User: What chemical problem does this site on the (S)-ureidoglycine aminohydrolase cupin domain-containing protein pose for a nanobody?

Target: MPLERIRLDDDSSFTAPTPVGAPLGQPVAHACTAGHRNVPDGKGSTGVWECSPGQFRRQVMEAEYSYIVSGEGSFTPDDGETIEFRAGDALYFTANTQGTWTIRQAVRKTYLILG

Starting nanobody, numbered sequentially along the chain: QVQLQESGGGLVQAGGSLRLSCTTSGFTDGVFIMSWFRQAPGEEREFVGAIHSVSDRTDYADSVEGRFTISRDNAKNTFYLQMNSLKTEDTAVYYCARDGDDPYFTTDPEFFPVWGQGTQVTVSS

Expert: It mixes grease with charge. A binder must cover the target's Tyr111 and Ile113 while accommodating its charged Arg57, Arg58 and Glu64 and its polar Thr15, His36 and Asn38. Structures and binding changes here are computed, not measured in a lab. Each candidate edits the best design so far, and its edits carry forward only if predicted binding improves.

User: Binder His52 hydrogen-bonds to target His36, Asp101 to target Thr15, Thr18 and Thr33, and Phe112 grazes target Gly21. With serine, asparagine and leucine in their respective places, should we expect improvement?

Expert: No, expect a decline. No reliable bound arrangement emerges, so contacts cannot show which edit is responsible.

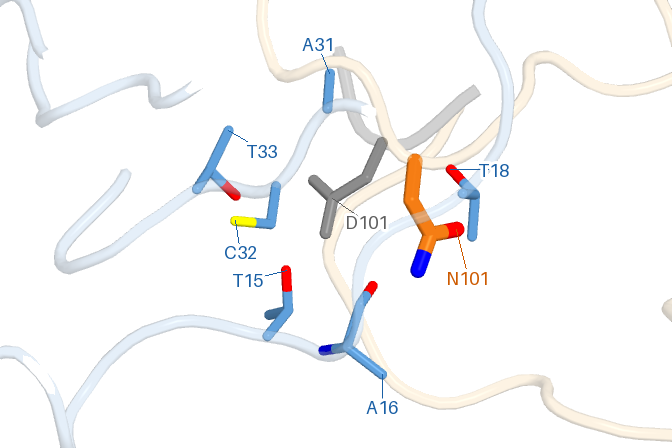
Asparagine (orange) in place of Asp101 (gray) is overlaid on the earlier pose, near target Thr15, Thr18 and Thr33 (blue). In every panel, a dashed line is a polar contact in that particular model; the discussion ignores those that don't recur across predictions.

User: I'm worried that valine in place of Arg57, tryptophan in place of Asp101 and asparagine in place of Phe111 might wreck binding. Binder Arg57 pairs with target Glu62, and Phe111 lies against target Ala22, Arg57, Arg58 and Gln59. Should I be?

Expert: Yes, binding is predicted to worsen. The new placement is uncertain, but giving up a salt bridge, aromatic packing and hydrogen bonds together is plausibly costly.

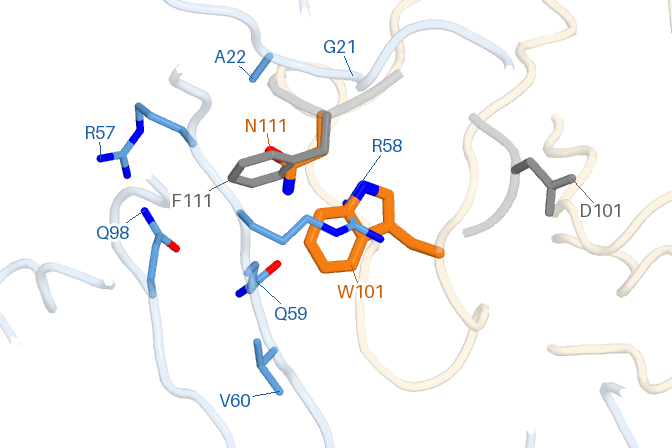
Tryptophan in place of Asp101 and asparagine in place of Phe111 are overlaid on the earlier pose near target Arg57 and Arg58.

User: Try threonine in place of Ser55, asparagine in place of Arg57 and leucine in place of Pro103. Ser55 hydrogen-bonds to target Asn38, and Pro103 rests on target Tyr111 and Ile113. Does this retain, exceed or fall short of current binding?

Expert: It is predicted to retain it. Binder Thr55 touches target Asn38, Asn57 hydrogen-bonds to it, and Leu103 adds target Trp49 to proline's partners. These contacts may offset the lost salt bridge.

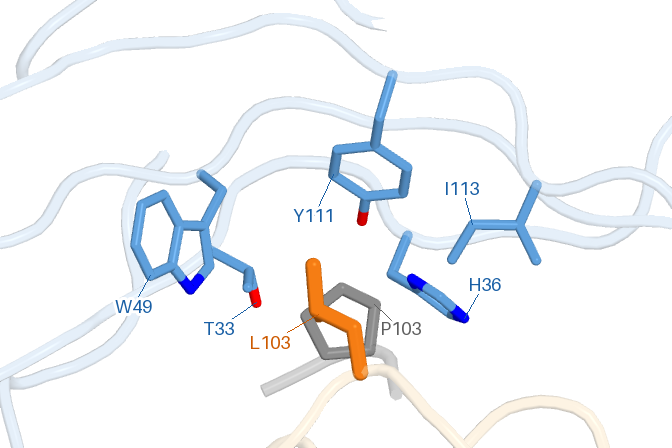
Leucine in place of Pro103 appears with target Trp49, Tyr111 and Ile113.

User: Binder Glu110 forms a salt bridge with target Arg57. Does glutamine in its place, with methionine in place of Asp101 and threonine in place of Phe112, make a better binder?

Expert: No, the prediction is a worse one, with no dependable geometry. Removing two acidic groups that had polar partners may contribute.

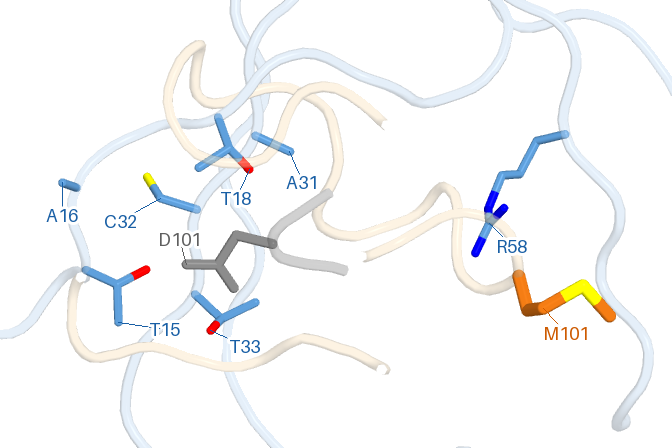
Methionine in place of Asp101 is overlaid on the earlier pose near target Thr15, Thr18 and Thr33.

User: If we introduced arginine in place of Asp101, beside the target's threonines, and threonine in place of Phe111, beside its arginines, should we expect improvement?

Expert: No, expect a decline. The contacts are unresolved, and either the charge reversal or the missing ring could be responsible.

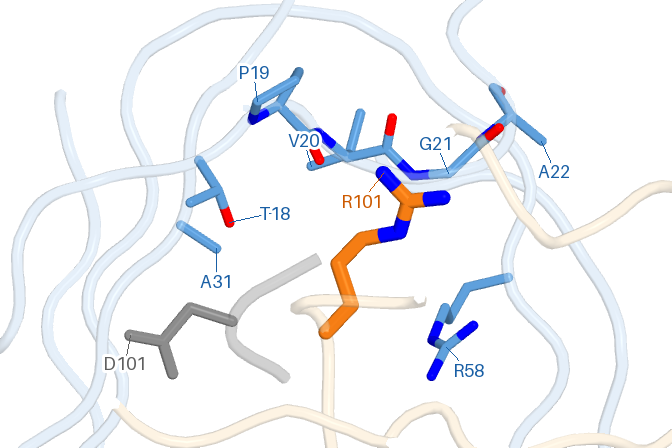
Arginine in place of Asp101 is overlaid on the earlier pose near target Thr18, Val20 and Arg58.

User: Should I worry about tyrosine in place of Asp29, glutamine in place of Asp101 and leucine in place of Tyr104? Asp29 brushes target Thr15, while Tyr104 hydrogen-bonds to target Glu64 and Lys109.

Expert: Yes, binding is predicted to worsen, and the complex is poorly defined. Every decline so far includes an edit at binder position 101, though never alone.

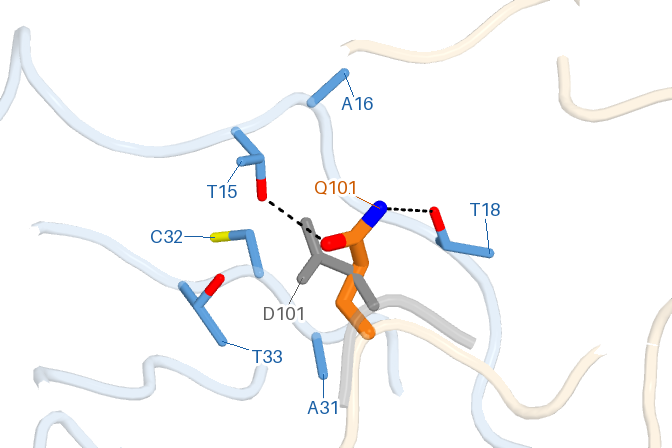
Glutamine in place of Asp101 appears with target Thr15, Thr18 and Thr33.

User: Binder Asp102 forms a salt bridge with target Arg58. How does glutamine in its place compare with the best design so far?

Expert: It retains the predicted binding. Glutamine hydrogen-bonds to that arginine and lies against it, although binder Ser55 loses its bond to target Asn38. A neutral polar partner apparently suffices here.

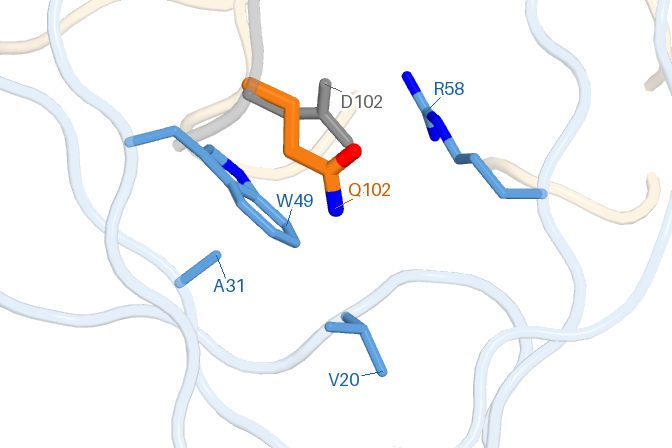
Glutamine in place of Asp102 appears with target Trp49 and Arg58.

User: Binder Val31 touches target Thr33 and His36. Does alanine in its place, with arginine in place of the salt-bridging Glu110, make a better binder?

Expert: No, it is predicted to be no different. Ala31 still touches target His36, though binder His52 stops leaning on it, and Arg110 only skims target Gly21, Ala22 and Gln98. The salt bridge seems dispensable.

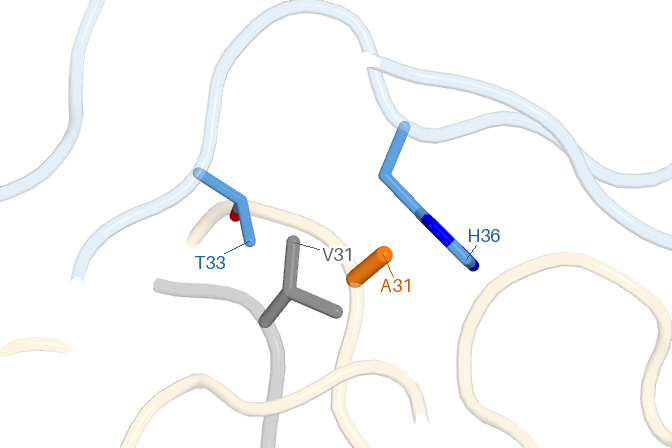
Alanine in place of Val31 appears with target Thr33 and His36.

User: Returning to the contacts with the target's threonines, Arg57 and Gly21, should we expect improvement from phenylalanine in place of Asp101, aspartate in place of Glu110 and threonine in place of Phe112?

Expert: No, expect a decline. There is no trustworthy placement to inspect, but a bulky ring may suit the threonine patch poorly.

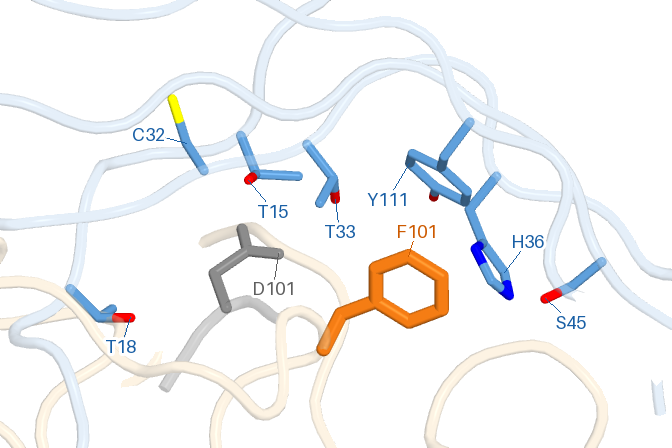
Phenylalanine in place of Asp101 is overlaid on the earlier pose near target Thr15, Thr33 and His36.

User: Might tyrosine in place of Thr28, leucine in place of Tyr104 and glutamine in place of Pro113 wreck binding? Thr28 has no stable partner, Tyr104 bonds to target Glu64 and Lys109, and Pro113 touches target Gly21.

Expert: No, they seem to leave predicted binding alone. Leu104 nestles against target Arg58, Val60 and Ile113, and Gln113 keeps proline's contact, while binder His52 loses its packing against target His36. Hydrophobic contact may compensate for tyrosine's hydrogen bonds.

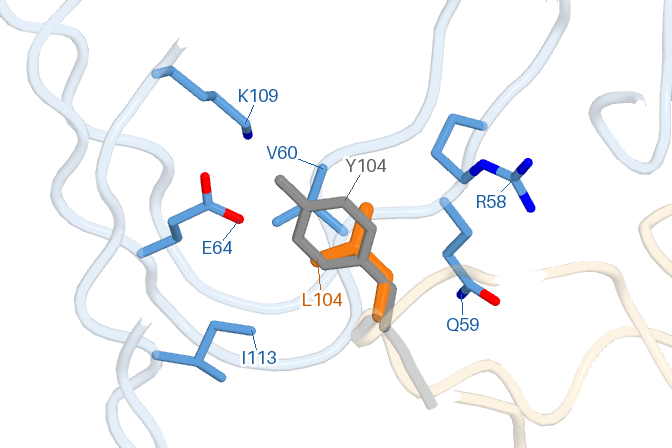
Leucine in place of Tyr104 appears with target Val60, Glu64, Lys109 and Ile113.

User: Binder Phe105 rests against target Met61. Does a candidate with tyrosine there, and arginine in place of both Asp101 and Tyr104, match the best design so far?

Expert: It falls short in the prediction, without a clear binding mode. Added positive charge may be unwelcome near target Arg58 and Lys109.

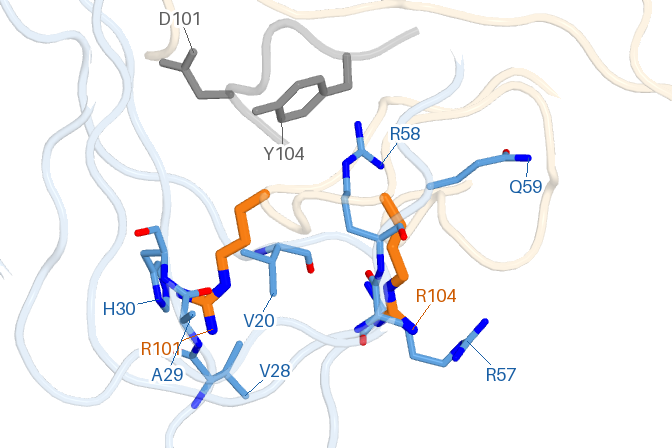
Arginines in place of Asp101 and Tyr104 are overlaid on the earlier pose near target Val20, Arg57 and Arg58.

User: Does arginine in place of Pro103, with leucine in place of Thr107 and serine in place of Pro113, make a better binder? The prolines meet the target's hydrophobic patch and Gly21, and Thr107 grazes target Met61.

Expert: No, a worse one is predicted. Its contacts are uncertain, but putting a charge against target Tyr111 and Ile113 is a plausible cause.

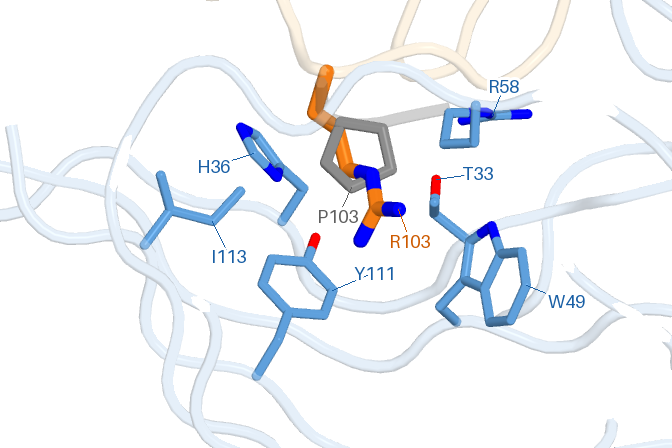
Arginine in place of Pro103 appears with target Trp49, Tyr111 and Ile113.

User: If we put serine in place of His52 and histidine in place of Asp102, the partners of target His36 and Arg58, should we expect improvement?

Expert: No, expect no meaningful change. Ser52 makes no lasting contact, while His102 lies against target Trp49 and Arg58. Neither original polar interaction looks essential.

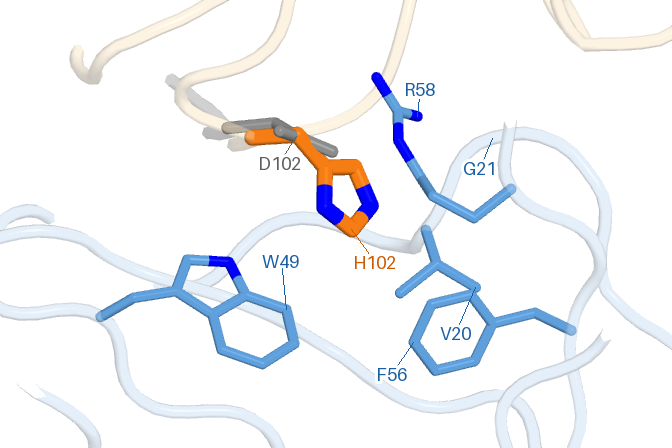
Histidine in place of Asp102 appears with target Trp49 and Arg58.

User: I'm worried about glycine in place of Asp29 and leucine in place of both His52 and Phe111, which sit by target Thr15, His36 and the arginines respectively. Should I be?

Expert: Yes, binding is predicted to worsen, with no settled pose. Every candidate replacing binder Phe111 declines, suggesting its broad ring matters, though none isolates it.

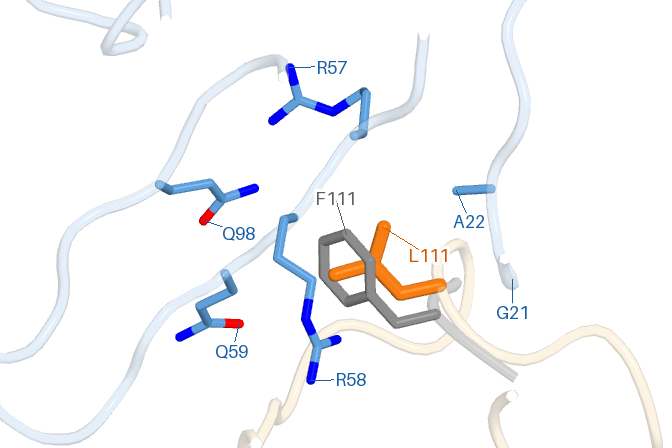
Leucine in place of Phe111 appears with target Ala22, Arg57, Arg58 and Gln59.

User: Binder Val54 leans on target His36. Determine whether serine in its place retains, exceeds or falls short of current binding.

Expert: It far exceeds it in the prediction, and the edit carries forward. Ser54 hydrogen-bonds to target His36 and makes a backbone hydrogen bond with target Asn38. A small hydroxyl side chain probably suits this polar strand better than valine, even though binder His52 loses its packing and binder Ser55 its hydrogen bond.

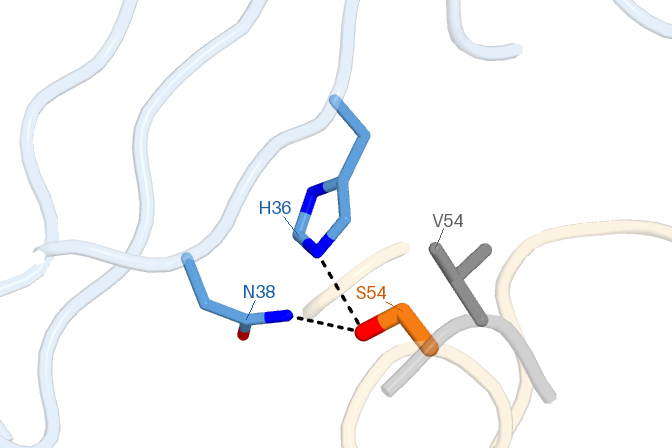
Serine in place of Val54 appears with target His36 and Asn38.

User: Binder Asp101 now bonds to target Thr15 and Thr18, and Thr106 to target Gln59. Does asparagine in place of Asp101, with glutamine in place of Thr106, make a better binder?

Expert: Yes, it is predicted to, and both edits are kept. Asn101 touches target Thr15 and Thr18 and makes backbone-mediated hydrogen bonds with target Ala16, Thr18 and Thr33. Gln106 bonds to target Arg58 and the backbone of target Gln59, with which binder Asp108 also gains a backbone bond. Asparagine's aspartate-like shape and glutamine's longer reach may both help, but their effects cannot be separated.

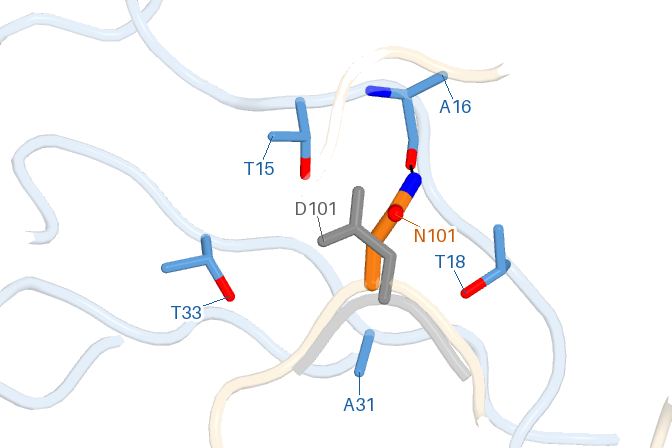
Asparagine in place of Asp101 appears with target Thr15, Ala16, Thr18 and Thr33.

User: Binder His52 and Phe112 now lack stable contacts, while Pro113 touches target Gly21. With serine in place of His52 and leucine in place of the other two, should we expect improvement?

Expert: Yes, improvement is expected, and all three are kept. Leu113 spans target Pro19 and Gly21, Leu112 grazes that glycine, and Ser52 stays unengaged. Binder Phe27, Asp99 and Phe105 gain contacts with target Thr18, Arg58 and Glu62 respectively. Meanwhile, binder Asn101 loses its bonds to target Ala16 and Thr18, and binder Val31 leaves target Thr33. Wider coverage of the target loop may help, but the credit is shared.

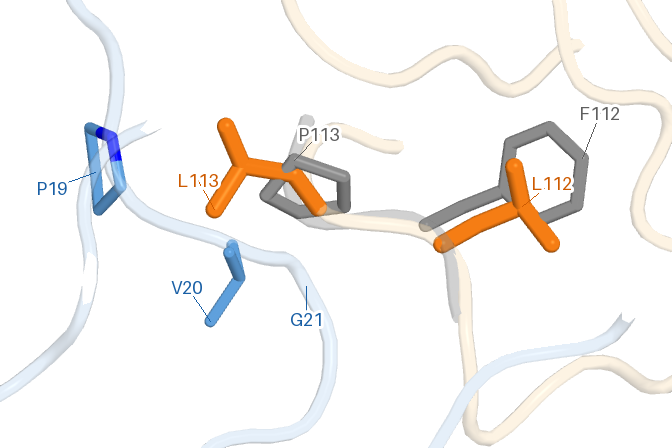
Leucines in place of Phe112 and Pro113 appear with target Pro19, Val20 and Gly21.

User: Should I worry about serine in place of Asn101, leucine in place of Pro103 and threonine in place of Phe105? Between them, these touch target Thr15, Tyr111, Ile113, Met61 and Glu62.

Expert: Yes, binding is predicted to worsen greatly, with no reliable pose, so these edits are dropped. Leu103 is tolerated in an earlier candidate, which casts suspicion on the other two edits or the combination.

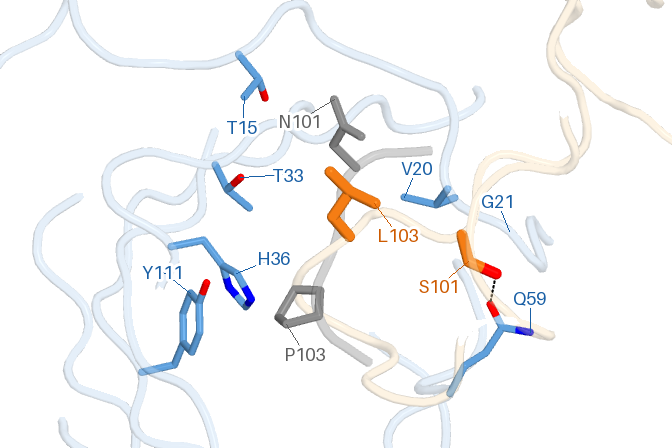
Leucine in place of Pro103 and serine in place of Asn101 appear with target Thr15, Thr33 and Tyr111.

User: Which design is best overall, and what does this target want?

Expert: The best has serine in place of His52 and Val54, asparagine in place of Asp101, glutamine in place of Thr106, and leucine in place of Phe112 and Pro113. Its interface is confidently modelled, and it is predicted to bind far better than the start.

Its sequence: QVQLQESGGGLVQAGGSLRLSCTTSGFTDGVFIMSWFRQAPGEEREFVGAISSSSDRTDYADSVEGRFTISRDNAKNTFYLQMNSLKTEDTAVYYCARDGNDPYFQTDPEFLLVWGQGTQVTVSS

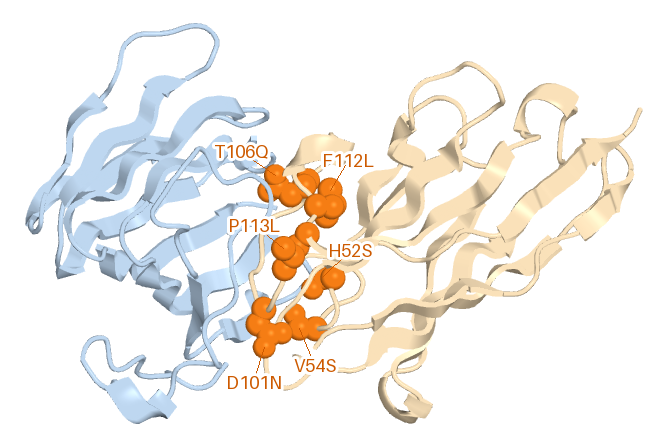
The whole final complex shows the target in pale blue and the binder in pale orange, with side chains that differ from the start as orange spheres.

The predictions most clearly favor a small hydrogen-bonding side chain at binder position 54, facing target His36 and Asn38. The binder's CDR3 loop carries most of the remaining interface. There they favor uncharged packing at 103 against target Tyr111 and Ile113, tyrosine or leucine at 104, and keeping phenylalanine at 105 and 111. Glutamine at 106 and leucine at 113 also look useful, though all these loop preferences rest on grouped edits. The binder's acidic charges at 102 and 110 each appear optional.

At binder position 101, the predictions favor compact, polar aspartate or asparagine, depending on context: Ser52, Asn101 and Leu112 together worsen the starting design's predicted binding, yet all belong to the best one. They argue against long or bulky side chains at 101, positive charge at 101, 103 or 104, and giving up the ring at 111.